Redesigning an antibody Fv against signal peptidase I

Our target is signal peptidase I from Alphaproteobacteria: MGTNALFYFGNAAVDQLRNTGWFVGQFVPAELGLRHQTDVELKWGLHKDGEKRSRPLANGNATTISVLIRGGALRVTFDVGGTPQVVTLRKEGDYVVFGPDVVHFWEADGEPIVLSVRFPSVEVERPRLPAGG

Our starting Fv, with VH and VL each numbered sequentially, is: VH: DVQLQESGPSLVKPSQTLSLTCSVTGDSITGDYWSWIRKFPGNRLEYMGYVFRYGFTDYNPSLKSRISITRDTSKNQYYLDLNSVTTEDTATYYCANLDRGYWGQGTLVTVSA VL: DIVLTQSPATLSVTPGNSVSLSCRASQSVDREFHWYQQKSHESPRLLIKYISTRASGIPSRFRGRGRGTRFRLSINSVETEDFGMYFCQQGFSDPQTFGGGTKLEIK

Folding the sequences together gives this model.
Amino acid sequence: MGTNALFYFGNAAVDQLRNTGWFVGQFVPAELGLRHQTDVELKWGLHKDGEKRSRPLANGNATTISVLIRGGALRVTFDVGGTPQVVTLRKEGDYVVFGPDVVHFWEADGEPIVLSVRFPSVEVERPRLPAGG
Amino acid sequence: DVQLQESGPSLVKPSQTLSLTCSVTGDSITGDYWSWIRKFPGNRLEYMGYVFRYGFTDYNPSLKSRISITRDTSKNQYYLDLNSVTTEDTATYYCANLDRGYWGQGTLVTVSA
Amino acid sequence: DIVLTQSPATLSVTPGNSVSLSCRASQSVDREFHWYQQKSHESPRLLIKYISTRASGIPSRFRGRGRGTRFRLSINSVETEDFGMYFCQQGFSDPQTFGGGTKLEIK
Repeated sequence: MGTNALFYFGNAAVDQLRNTGWFVGQFVPAELGLRHQTDVELKWGLHKDGEKRSRPLANGNATTISVLIRGGALRVTFDVGGTPQVVTLRKEGDYVVFGPDVVHFWEADGEPIVLSVRFPSVEVERPRLPAGG
Repeated sequence: DVQLQESGPSLVKPSQTLSLTCSVTGDSITGDYWSWIRKFPGNRLEYMGYVFRYGFTDYNPSLKSRISITRDTSKNQYYLDLNSVTTEDTATYYCANLDRGYWGQGTLVTVSA
Repeated sequence: DIVLTQSPATLSVTPGNSVSLSCRASQSVDREFHWYQQKSHESPRLLIKYISTRASGIPSRFRGRGRGTRFRLSINSVETEDFGMYFCQQGFSDPQTFGGGTKLEIK
């Protein structure tokens, strides 16, 4: 893969292994140039069948977009004022957009590949829970 | 100051239900994750599960058929029930809020005839 | 389940020397990797959260690092109060899991 000051060419699946799933964002070392970004972060999510997020959390101050690239399905459950709302990404190209402080979790059926985009890209901060309900 | 305190029997007979209470002071339990963790002889830690807002729960699959975690927000307490215990359930049991780093002092429960 | 393999099981050190503890995850844990300390007769204490962020009140001699599935906890200039058990923990994939621990003891 080549790099120069004007562009970078790589592969998300290969690069994500080196960066804990994230291939663009502030988590990427600044010396790697254009992949280091504070405005956005991107994750190439390779999921195993039955994989489940350990607990619902919110993504802090970030807006999140998750896109099903191919493979099985991803079920995303949102906590909307104590009422669960389920969105299933099943068809290639299905996506969901959700804002800051939205508590959610996901479960994988089959082995979906999911591209997740979050903005802004925040420093190593754990997701926070909104004030109680 | 947030404090967590485990209470319950220190001795339980095989096949019975182990029941523990976690009393929380200094914070409300309504809006957060409240967990049970146990430490076996030999220093192995096992995450057991949590209760969350609105009474939502999730459990370690290894315990799913035997475990129940419930809460009473009016008493600011949450509970562990572990059914059909064996001597292999002998451990120190902790209540905890892992996200905030709060742990109870732990209570040793021995399962013995 | 994600298996966290800690090494070594026991690490003997003279106070004032520096040490490094290892933990390897069987698969990606994203950024949700944490270190706990447990001294005799005490509850576990959160040391490092999210790979490298020290928890409140943790001295700067404790440092975490890692990438992918390989993680390390470094303790510079070990003090007598640092002896005890150290556990790694992942909070990403259900169920949450802990490593088997490393005992840090006086040489």

All the structures and effects we discuss are computed predictions, and none has been tested experimentally.

We begin with VH F52L. Provided it is present, the binder's predicted hold on the target tightens greatly. VH Phe52, in CDR-H2, rests against the target's Pro56 and Leu129, whereas leucine finds no lasting partner. Nearby, though, VH Thr30 and VH Asp32 gain backbone hydrogen bonds to target Gly132 and Leu129, while some polar contacts elsewhere disappear. Perhaps the replacement lets the target's C-terminal stretch settle against CDR-H1. This variant becomes the parent sequence, the one we build on.

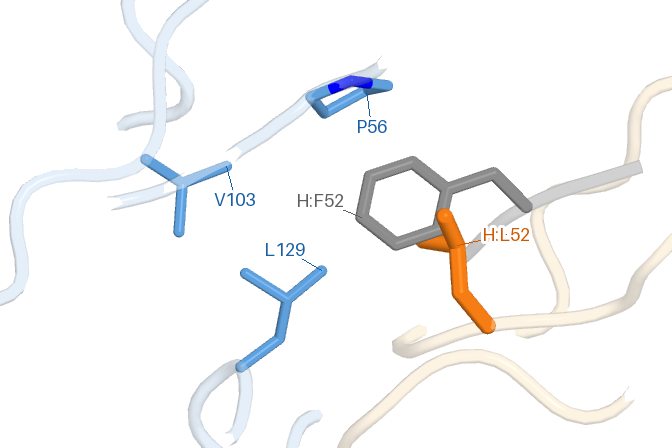
VH F52L is shown with the old side chain gray, the new one orange, and target Pro56, Val103 and Leu129 blue. Each close-up shows one of several predicted models, with close polar atoms joined by dashes; the text follows the consensus of the predictions, so the two can differ.

In the VH D32N variant, the modelled interaction is much weaker. VH Asp32, in CDR-H1, forms a salt bridge with target Arg128 and hydrogen bonds to the backbone of target Leu129. With asparagine, no reliable binding arrangement emerges. The shapes are similar, so the missing charge is the likely cause, and we keep aspartate.

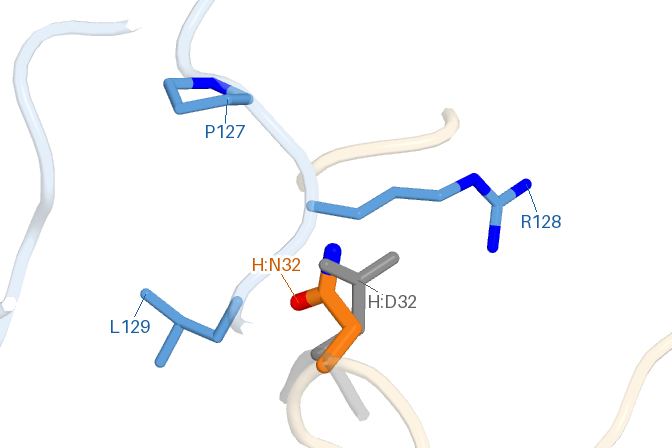
VH D32N is overlaid on the parent's pose, beside target Pro127, Arg128 and Leu129.

If we apply VH T30Y in the same loop, predicted binding goes down sharply. The threonine lies against target Ala131, with its backbone bonded to target Gly132. Tyrosine makes no stable contact, and VH Asp32 loses its bonds to target Leu129. The bulky ring seems to disturb this backbone pairing, so threonine stays.

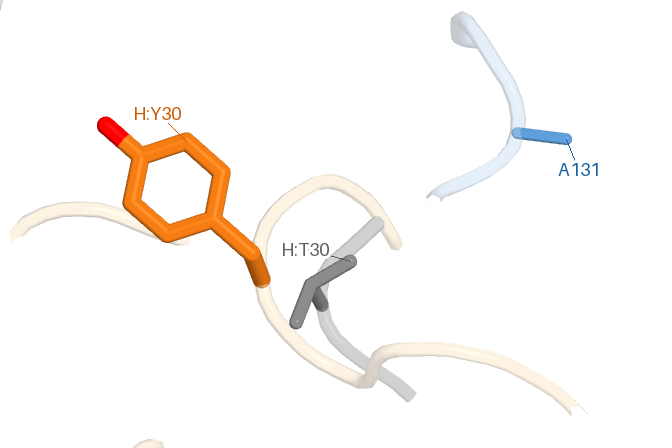
VH T30Y appears with target Ala131.

Next is VL T53Y, in CDR-L2, and with it the hold is expected to tighten. Threonine's hydrogen bond to target Glu123 gives way to a ring lying against target Phe27 and Val124. Covering that hydrophobic patch is plausibly worth more than a polar bond for which water competes. The tyrosine joins VH Leu52 in the parent sequence.

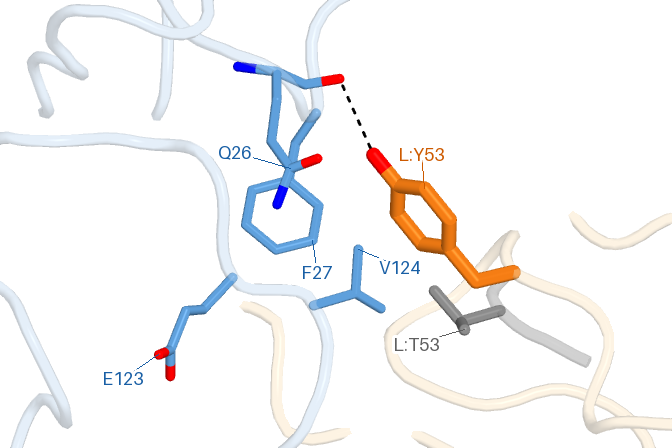
VL T53Y appears with target Gln26, Phe27, Glu123 and Val124.

In the variant combining VH G31E, D32A and R53S, the predicted interaction is greatly weakened. VH Gly31 only grazes the target, but VH Asp32 pairs with target Arg128, and VH Arg53, in CDR-H2, pairs with target Asp79 while lying along Pro130 to Gly132. The variant has no dependable pose. Removing those charged partners may be responsible, though we cannot separate the replacements, and we keep none.

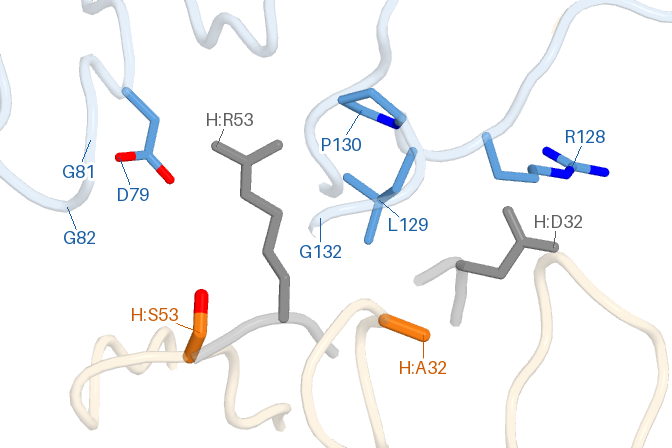
VH R53S and D32A are shown with target residues including Asp79, Arg128, Leu129 and Pro130.

If VH R53K is applied alone, computed binding falls steeply. Lysine keeps the salt bridge to target Asp79 but gives up arginine's packing along target Pro130, Ala131 and Gly132. The backbone bonds from VH Thr30 and VH Tyr54 to that glycine also go. Charge is apparently only part of the job, with arginine's flat guanidinium group helping to seat this stretch. Arginine remains.

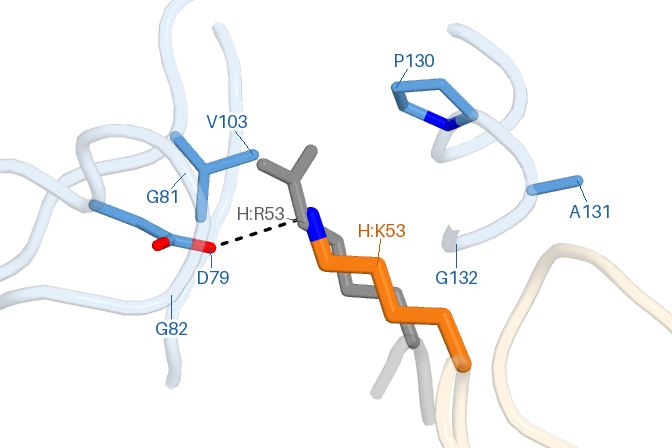
VH R53K appears with target Asp79, Pro130, Ala131 and Gly132.

With VL D30V in place, the predicted hold loosens drastically. VL Asp30, in CDR-L1, makes a salt bridge to target Lys43, a hydrogen bond to target Trp22 and a backbone bond to target Thr20. The valine variant cannot be placed with confidence, probably because a hydrocarbon side chain can neither balance a charge nor accept a hydrogen bond. We set it aside.

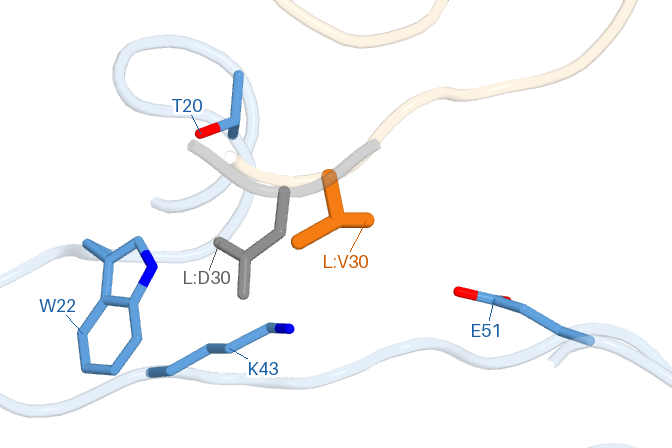
VL D30V is overlaid on the parent's pose, near target Thr20, Trp22 and Lys43.

In the VL G91S variant, the modelled interaction is weakened. VL Gly91, in CDR-L3, bonds to target Arg55 through its backbone, while serine merely brushes that residue. VL Ser93 also loses its bond to the backbone of target Ser54. In this setting, even a small side chain may disturb the loop's fit, and the parent sequence is unchanged.

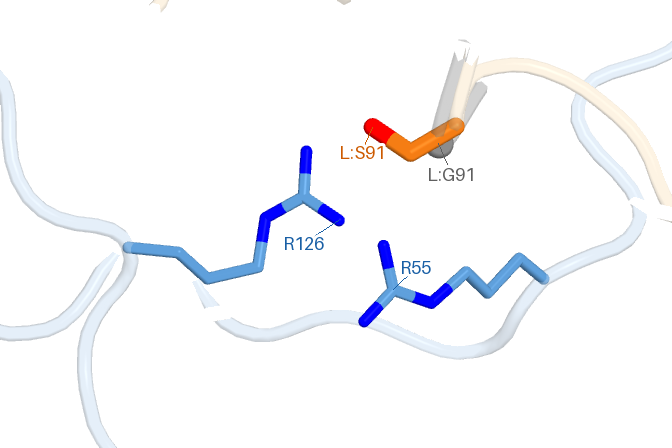
VL G91S appears with target Arg55 and Arg126.

If we apply VL D30E, R31Q and S93H together, expected binding drops a long way. In the parent, VL Asp30 holds target Trp22 and Lys43, VL Arg31 lies on target Trp22 and Phe27 and pairs with Glu41, and VL Ser93 bonds to target Lys52 and Ser54. The variant yields no trustworthy complex. Altering reach, charge and bulk at once leaves the cause open, and we carry nothing forward.

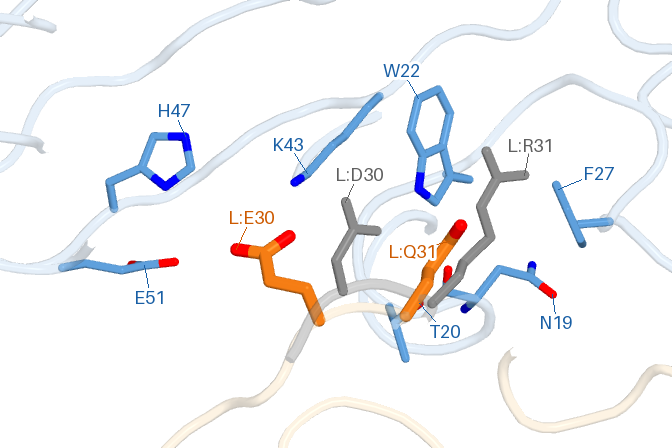
VL R31Q and D30E are overlaid on the parent's pose, near target Thr20, Trp22, Phe27 and Lys43.

Provided VH D99W is present, the computed hold becomes far looser. VH Asp99, in CDR-H3, forms a salt bridge with target Arg55, and with tryptophan the binder has no convincing placement. Lost charge, added bulk or both could explain that. We retain the aspartate.

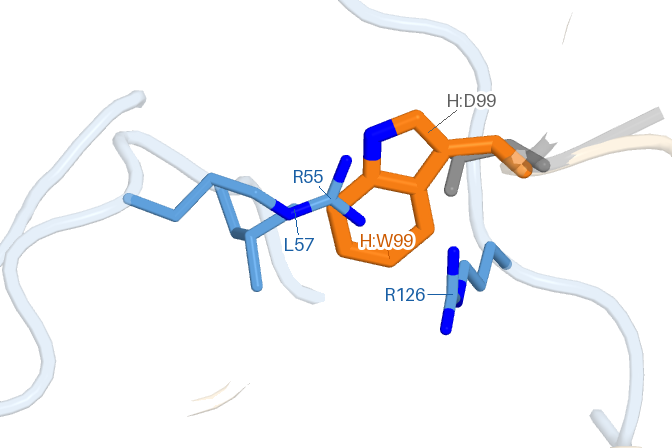
VH D99W is overlaid on the parent's pose, beside target Arg55, Leu57 and Arg126.

In the VL R31K variant, the predicted interaction is weaker. Like arginine, lysine touches target Trp22 and Phe27, pairs with target Glu41 and sits near the like-charged target Arg118. It even adds contact with target Val124. The contacts do not explain this result, and arginine stays.

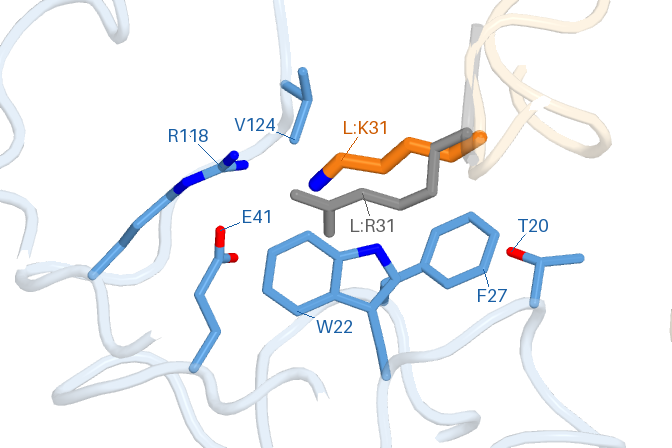
VL R31K appears with target Trp22, Phe27, Glu41, Arg118 and Val124.

If VH D32Q is applied, modelled binding goes down heavily. Aspartate's salt bridge to target Arg128 and its bonds to target Leu129 dwindle to glancing contact, and the binder's backbone bonds to target Gly132 vanish. Both neutral amides have now fared badly here, suggesting that the carboxylate anchors this stretch of the target. We stay with the parent sequence.

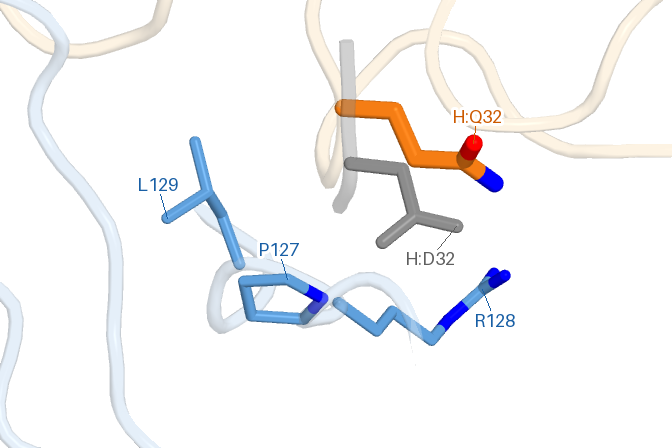
VH D32Q appears with target Pro127, Arg128 and Leu129.

With VH Y33Q, one position along CDR-H1, the hold is predicted to loosen greatly. Tyrosine presses against target Arg55, Pro56 and Leu129 and bonds to the proline's backbone. Glutamine only skims target Ser54 to Pro56, and although CDR-H2 gains contacts, VL loses some. A flexible polar chain seems a poor substitute for a broad ring, and we leave it behind.

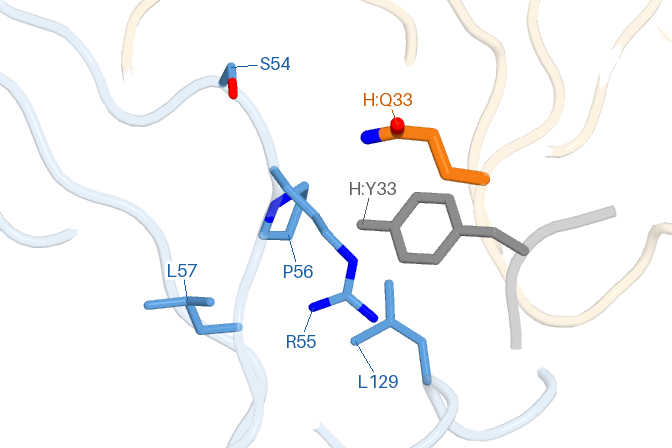
VH Y33Q appears with target Ser54, Arg55, Pro56 and Leu129.

In the variant carrying VH R53K, VH F56V and VL D30G, the computed interaction is severely weakened. The parent uses VH Arg53 at target Asp79, VH Phe56 against target Gly82, and VL Asp30 at target Trp22 and Lys43. No reliable pose remains. Earlier rounds make the arginine and aspartate replacements reasonable suspects, but the valine's share is unknown. None is kept.

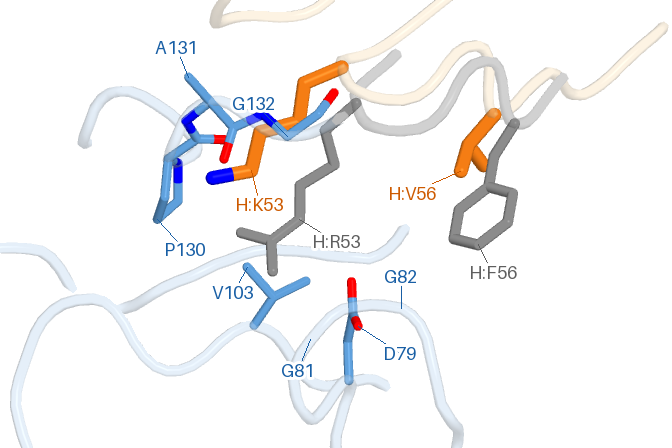
VH R53K and F56V are overlaid on the parent's pose, near target Asp79, Gly81, Gly82 and Pro130.

If we apply VH Y33F, VH L52W and VL G91S together, predicted binding goes up. VH Phe33 gives up tyrosine's hydrogen bond but keeps its packing and adds target Pro130. Where VH Leu52 hardly reaches target Leu129, tryptophan lies against target Pro56, Val80 and Pro130. The backbone of VL Ser91 bonds to target Arg53 and Ser54 as well as Arg55.

The pose also shifts. VH Asp58 regains a salt bridge to target Lys52, while CDR-H1 loses contacts with target Arg128 and Gly132. Notice that the serine was unfavorable alone, so its effect may depend on the new setting, and that our first round cannot simply mean VH position 52 must be small. No single replacement earns the credit, and all three enter the parent sequence.

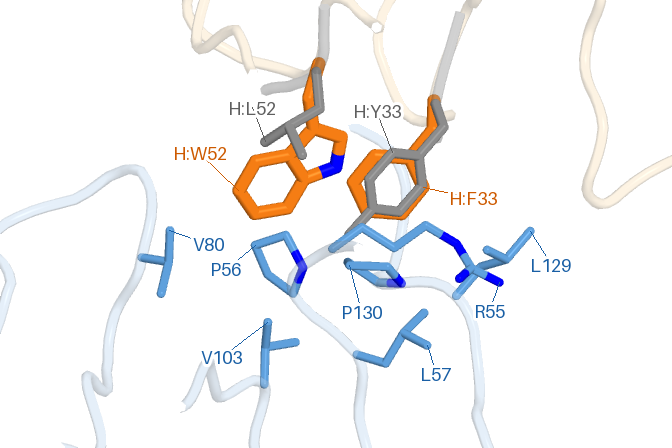
VH Y33F and L52W are shown with the old binder overlaid on the new pose, near target Arg55, Pro56, Val80, Leu129 and Pro130.

Provided VH R53K, VL Y50H and VL S93Q are all present, the expected hold loosens sharply. At VH position 53, a bond to the backbone of target Val80 becomes a salt bridge to Asp79. VL His50 meets target Arg126 rather than Pro127, and VL Gln93 still touches target Glu51 but lacks serine's hydrogen bond. VL Asp30 also loses packing on target Trp22 and Lys43. The damage may be shared, and we adopt none of these.

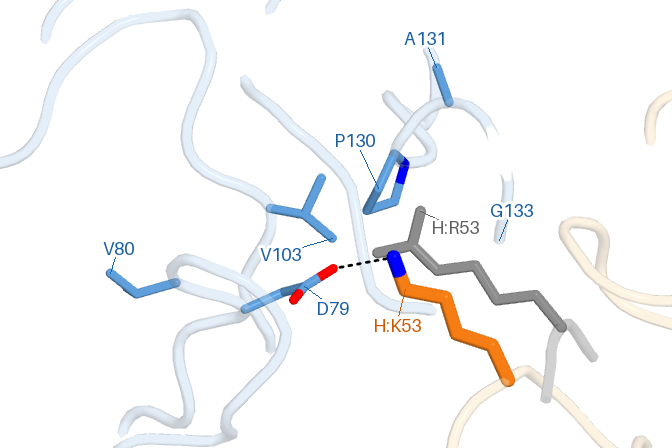
VH R53K appears with target Asp79, Val80, Pro130 and Ala131.

In the VH F56Y variant, the predicted interaction is essentially preserved. This CDR-H2 ring trades contact with target Gly81 for target Val80, and the added hydroxyl shows no hydrogen bond to the target. With no clear gain, the parent sequence stands.

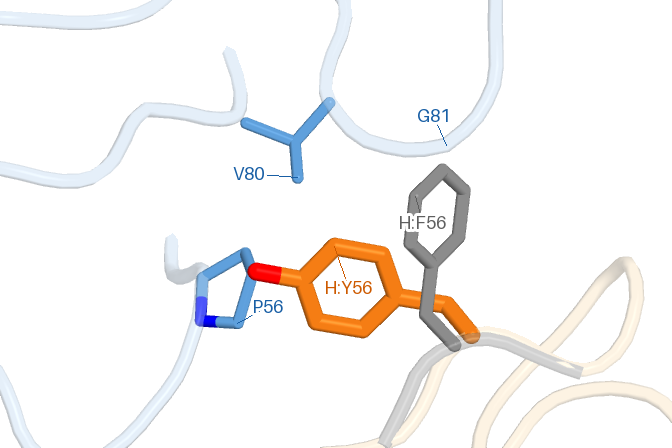
VH F56Y appears with target Pro56, Val80 and Gly81.

The best design overall carries VH Y33F, VH F52W, VL T53Y and VL G91S. Its interface is confidently modelled, and it is predicted to bind far better than the start.

Its sequence is: VH: DVQLQESGPSLVKPSQTLSLTCSVTGDSITGDFWSWIRKFPGNRLEYMGYVWRYGFTDYNPSLKSRISITRDTSKNQYYLDLNSVTTEDTATYYCANLDRGYWGQGTLVTVSA VL: DIVLTQSPATLSVTPGNSVSLSCRASQSVDREFHWYQQKSHESPRLLIKYISYRASGIPSRFRGRGRGTRFRLSINSVETEDFGMYFCQQSFSDPQTFGGGTKLEIK

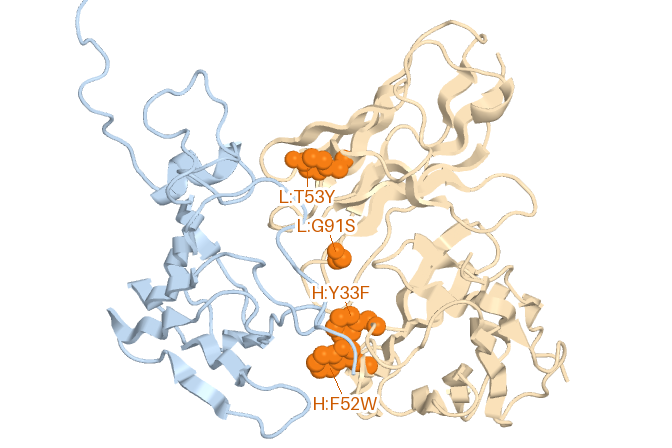
The final complex shows the target in pale blue, the binder in pale orange, and side chains that differ from the start as orange spheres.

So what does this target want? The predictions favor acidic side chains facing its basic ones: VL Asp30 at target Lys43 and the neighboring Trp22, and VH Asp99 at target Arg55. VL Glu32 pairs with target Arg53 and Arg55, and VH Asp58 and VL Asp94 with target Lys52, though those positions were never varied. VH Asp32 matters greatly in the earlier pose, where it meets target Arg128.

They also favor aromatic rings on the target's nonpolar patches: VH position 33 over target Pro56 and Leu129, and VL Tyr53 against target Val124. At VH position 52, leucine outdoes phenylalanine, while tryptophan is supported only in combination. VH position 56 accepts phenylalanine or tyrosine. CDR-L3 holds target Lys52 to Arg55 largely through its backbone, so serine at VL position 91 must be judged in context.

Finally, the predictions argue against neutralizing the aspartates we varied, putting a bulky ring at VH position 30 or 99, and exchanging the ring at VH position 33 for glutamine. They also prefer arginine to lysine at VH position 53 and VL position 31, where keeping the charge alone is not enough.